Reshaping a minibinder against a Streptomyces DUF4440 protein

Our target is a DUF4440 domain-containing protein from Streptomyces: MGVRRWWRSRKASAQIERIVDAVNSGHALVADATAYEASGVRQGVAGVLEVYDDHVHFTANSELTAADGGWRTSRSQIAGVRDGDEPGELVIAFRTPGPFQTIVVTPFMHSDKWRTLAAG

We start from this minibinder: SEERRENIISAIFLLIKIIEREAKFLIELIKEIESSGGVTKDQKDELDDILGVINKAIEAIIELIKKLQ

Every structure and binding effect here is computed rather than measured.

The first mutant carries A11G, E46D and A60R. Binder A11 and A60 only graze the target, while E46 forms salt bridges with target R5 and R8. Computed binding goes up sharply. D46 keeps the bridge to R5, G11 stays in light contact, and R60 lies across target I16 and V20 and pairs with E17. That reach may explain the gain, though the replacements come together. We keep them all.

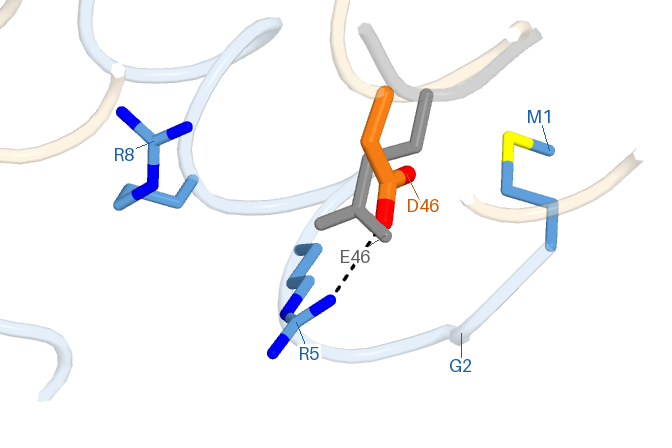
E46D near target R5 and R8, with the old side chain gray, the new one orange and target residues blue. The close-ups each come from a single predicted structure, whose polar contacts are dashed; the discussion ignores those that don't recur across predictions.

Next comes I18T, where the isoleucine rests against target Q15 and I16. The mutant outperforms in silico and becomes the best design so far. Threonine holds I16 and lets go of Q15; perhaps a smaller, more polar group suits that polar neighbor.

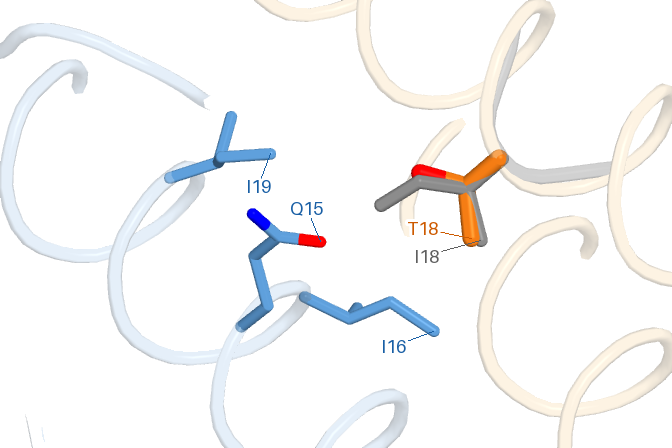
I18T with target Q15, I16 and I19.

Now take L15P, K17M, E22V and A57L. Binder L15 touches target I16 and I19, A57 touches I16, and K17 and E22 pair with target D32 and R8. This mutant is predicted to bind far worse, with no reliable placement on the target. Proline may disrupt the first helix, but lost charges or crowding could also contribute.

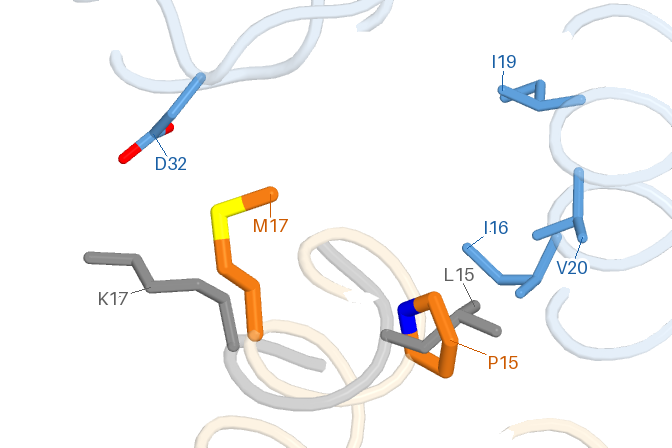
L15P and K17M with target I16, I19 and D32.

Back on the I18T design, we try E3K, L14S, R21K and D46R. E3 and D46 pair with target K113 and R5, L14 nestles among target I19, V30, A31 and D32, and R21 meets target Q15 and N61. The modelled interaction gets much weaker, and no dependable complex emerges. Plausibly the reversed charges repel their former partners, while serine leaves a hydrophobic pocket unfilled.

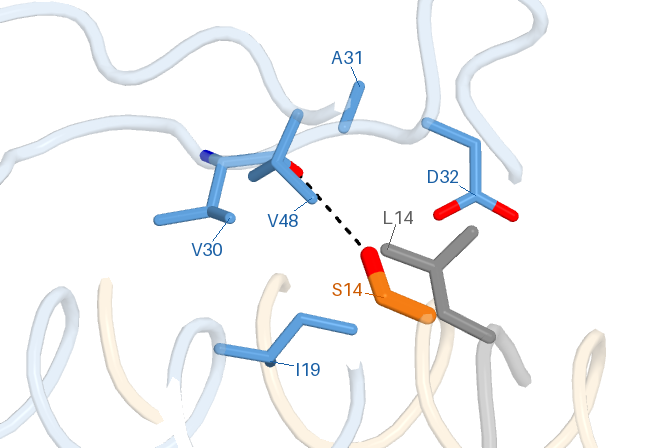
L14S with target I19, V30, A31 and D32.

Consider E6R, V53E and A57T. The original residues touch, respectively, target M109, S9 and A12, and I16. Computed binding drops steeply. R6 and T57 keep their partners, but E53 turns to hydrogen-bond with target S13, and binder E22 loses target R8. A charge may fit poorly in the snug site that valine filled.

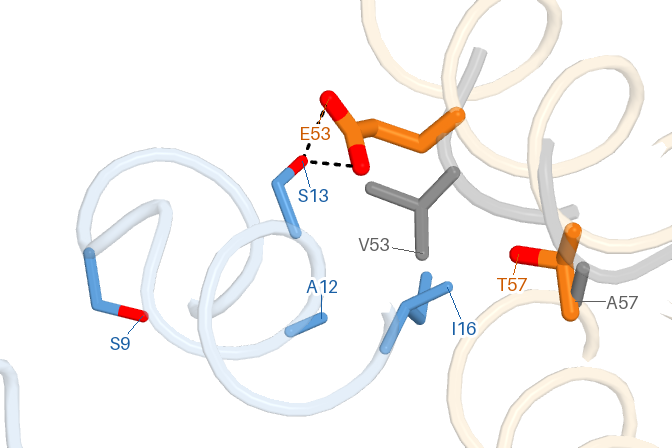
V53E and A57T with target S9, A12, S13 and I16.

E22I, on its own, replaces a glutamate paired with target R8. The mutant underperforms badly in silico. Isoleucine finds target A12, but the salt bridge is gone and binder K56 loosens against target S13. A little hydrophobic contact apparently cannot make up for leaving that arginine without its acid.

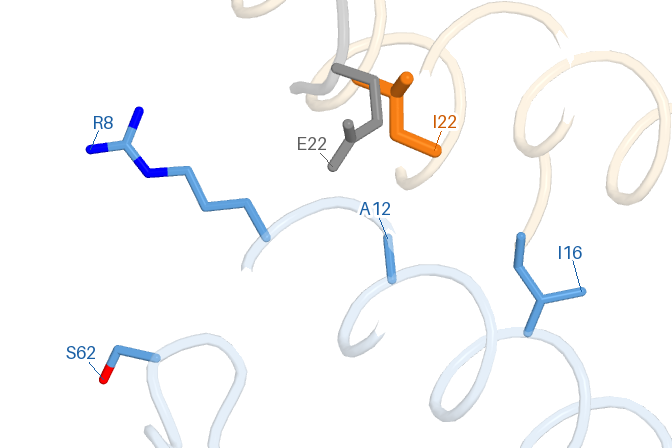
E22I with target R8 and A12.

Then we combine F13Y, F25L, D46E and R60A. F13 touches target F108, F25 touches target R8 and E63, D46 pairs with target R5, and R60 spans target I16, V20 and E17. The modelled interaction gets weaker. Y13, L25 and E46 retain F108, R8 and R5, whereas A60 gives up E17 and most of the hydrophobic contact, making it the likeliest cause.

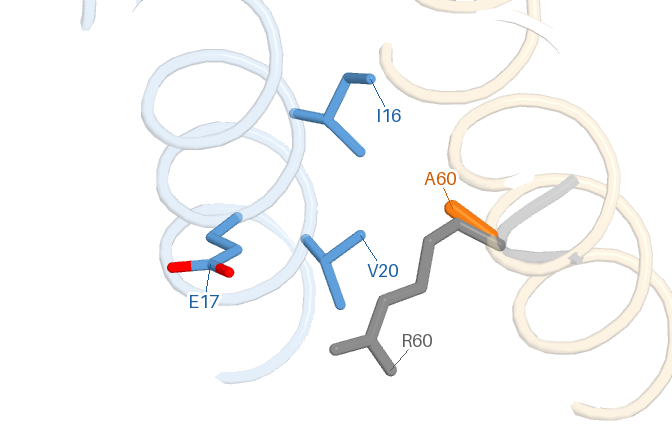
R60A with target I16, E17 and V20.

What about G11S, L15W and D42E? G11 skims target I19, V23 and V30, L15 sits against target I16 and I19, and D42 brushes target G2. Computed binding falls a long way. The binder shifts: S11 reaches target V20 and N24, W15 moves toward target E17 and V20, and binder L14 loses target A31 and D32. Added bulk at 11 and 15 may push the helix out of its seat.

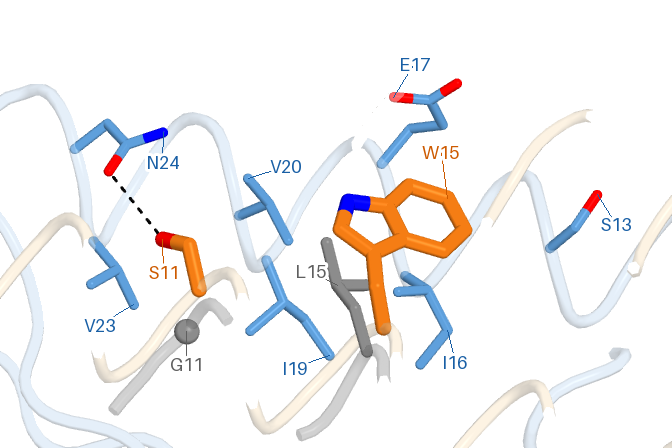
L15W and G11S with target I16, I19, V20 and N24.

Another mutant brings E6Q, R21I, E32K and R60A. E6 touches target M109, R21 hydrogen-bonds to target Q15, and E32 and R60 pair with target R5 and E17. It is predicted to bind much worse. Q6 still meets M109, but the hydrogen bond and both salt bridges vanish, so the cost probably comes from losing polar partners.

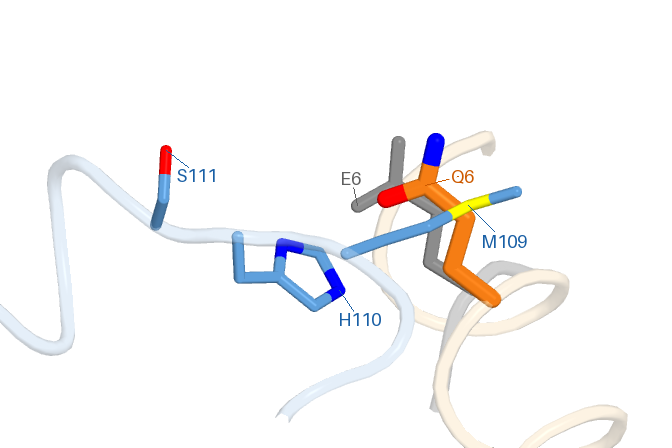
E6Q with target M109 and H110.

Still building on the I18T design, we make S10V, F13H, F25E and D45Q. S10 grazes target V30, F108 and M109, F13 touches F108, F25 touches target R8 and E63, and D45 has no lasting partner. Computed binding goes up, giving a new best design so far. V10 settles against M109, H13 keeps F108, and Q45 remains free. E25 bridges target R5 and R8, and binder L29 now meets R5. An acid between arginines is an appealing explanation, though it is not tested alone.

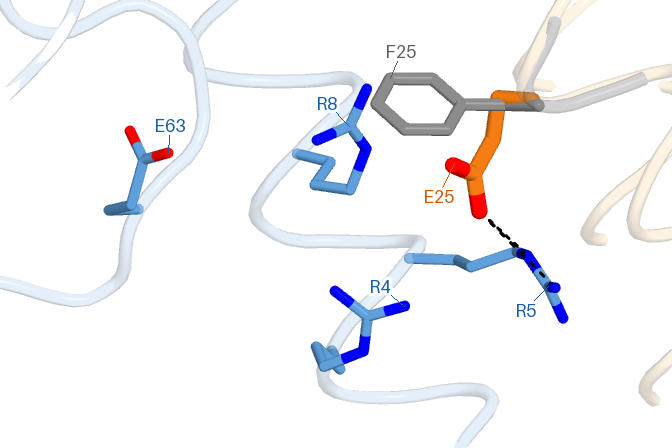
F25E with target R5, R8 and E63.

R60H changes the arginine that covers target I16 and V20 and pairs with E17. Predicted binding is about the same, so arginine stays. Histidine keeps the hydrophobic contacts and hydrogen-bonds to E17, suggesting that bulk with a polar group matters more than a full charge.

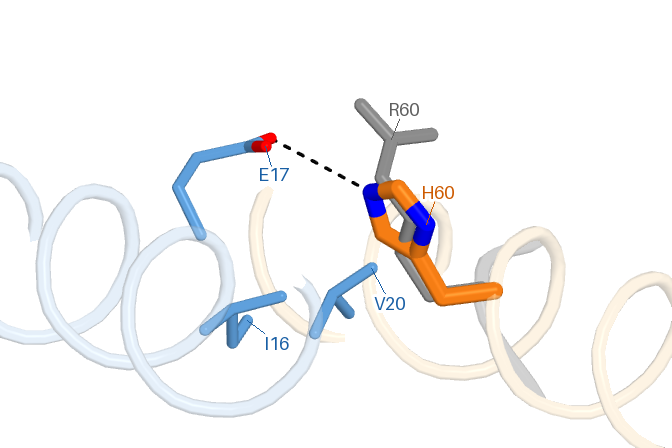
R60H with target I16, E17 and V20.

We turn to L15Y, K17Y, E32F and K67R. L15 touches target I16 and I19, K17 brushes target D32, E32 meets target M1 and R5, and K67 hydrogen-bonds to target N24. The modelled interaction weakens greatly. The binder shifts, Y15 trades I19 for target V20, Y17 finds target N61, and F32 and R67 largely disengage. As with W15, binder L14 is partly unseated, so a large ring at 15 is suspect.

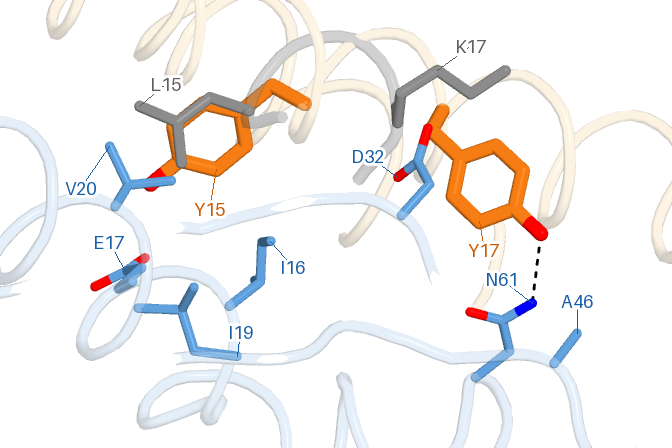
L15Y and K17Y with target I16, I19, V20 and N61.

Here are E3Q, E6F, K17L and E32L. E3 and E32 pair with target K113 and R5, E6 hydrogen-bonds to target H110, and K17 lightly meets target D32. The mutant falls far behind in silico, and its position on the target becomes uncertain. Stripping acids from both ends of the first helix may remove the attractions that orient it.

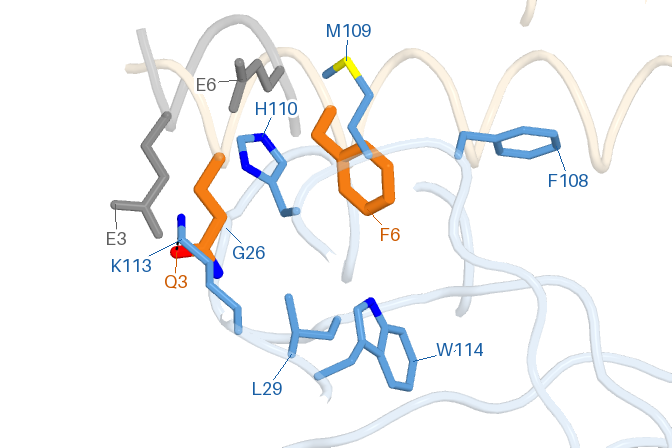
E6F and E3Q with target M109, H110 and K113.

I9V, R21K and K67Q are conservative replacements. I9 touches target F108 and M109, R21 hydrogen-bonds to target Q15 and N61, and K67 to target N24. Computed binding goes down. V9 keeps its neighbors, but K21 holds only N61 and Q67 scarcely reaches N24. Arginine's branched tip may serve both partners where lysine cannot.

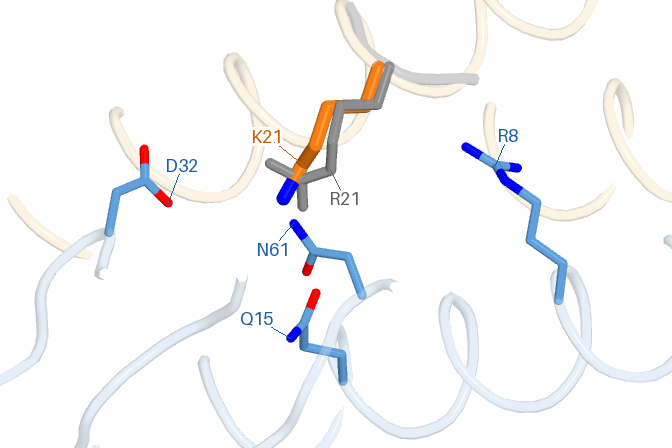
R21K with target Q15 and N61.

D46E lengthens an acid paired with target R5. The modelled interaction is essentially unchanged, and we retain aspartate. Glutamate keeps the salt bridge and adds a hydrogen bond to the backbone of target G2. Either acid seems to serve, so E46D probably did not drive our first gain.

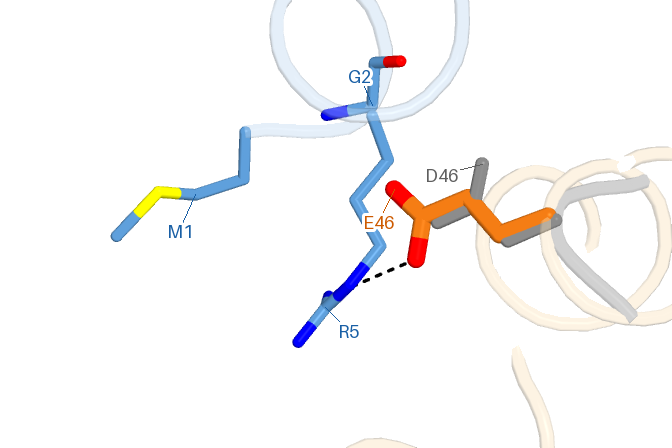
D46E with target M1, G2 and R5.

Now for E6A, L14F and L29F. E6 engages target M109 and H110, L14 fills the pocket at target I19, V30, A31 and D32, and L29 leans on target R5. The mutant is predicted to bind far worse. F29 keeps R5, but A6 loses its hydrogen bond, and F14 swaps A31 and D32 for target Q15, I16 and V48. Binder I9, L15 and R21 also lose contacts, hinting that the ring is too large.

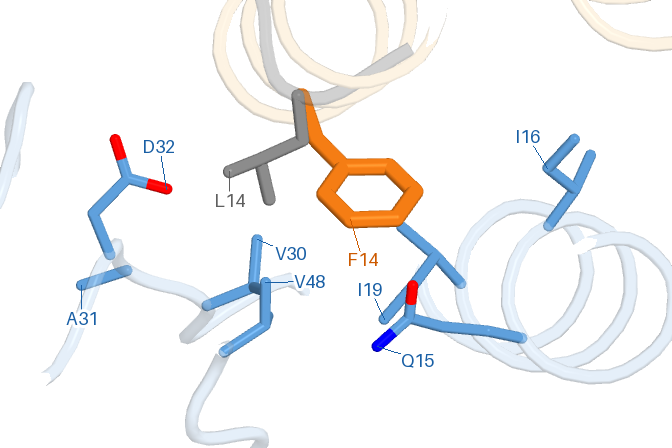
L14F with target I16, I19, V30 and V48.

L29M alters the leucine beside target R5. Computed binding holds roughly steady, and leucine stays. Methionine makes the same contact, so either flexible hydrophobic side chain seems adequate.

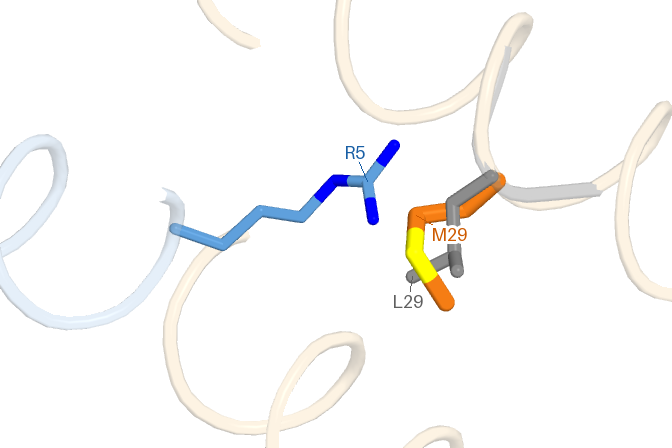
L29M with target R5.

A57P replaces a small residue against target I16. The mutant underperforms by a wide margin in silico. Proline still touches I16, but binder L29, V53 and K56 lose contacts with target R5, A12 and S13. Lacking a backbone amide hydrogen, proline probably distorts the second helix.

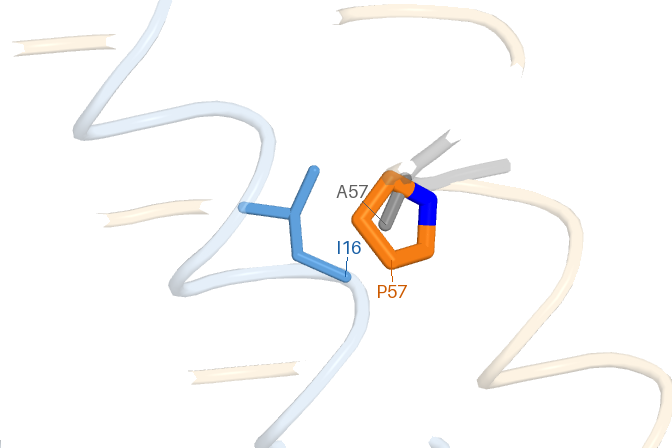
A57P with target I16.

The best design overall carries S10V, A11G, F13H, I18T, F25E, D45Q, E46D and A60R, and is predicted to bind far better than the start: SEERRENIIVGIHLLIKTIEREAKELIELIKEIESSGGVTKDQKQDLDDILGVINKAIERIIELIKKLQ

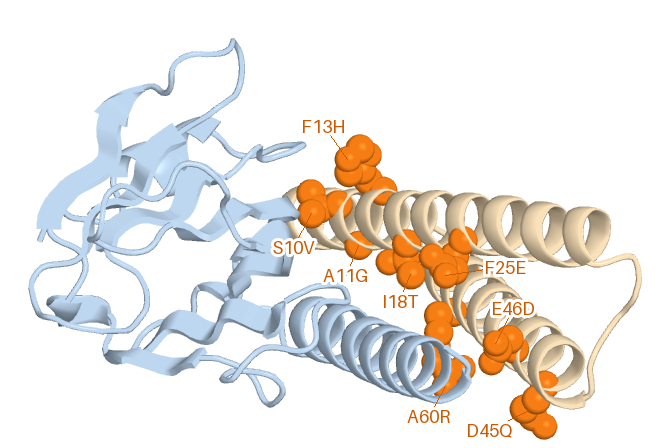
The final complex, with the target pale blue, the binder pale orange and the changed side chains as orange spheres.

So what does this target want? The predictions favor a close-fitting center on target I16, I19 and V30, with leucines at binder 14 and 15, threonine at 18 and small residues at 11 and 57. Valine at binder 53 fits target S9 and A12, while I9, V10 and H13 cover target F108 and M109.

Around that center, they favor complementary polar groups. Acids at binder 25, 32 and 46 meet target R5 and R8; the acid at 22 matters before E25 arrives, although its bridge is not evident in the final model. Binder E3 and E6 suit target K113 and H110. Arginine or histidine at 60 covers target I16 and V20 while reaching E17, and binder K56, R21 and K67 engage target E17, Q15 and N61, and N24, respectively.

The predictions argue against proline within the helices, large rings at 14 or 15, and removing or reversing the interface acids, though most of those warnings rest on mutants with several replacements at once.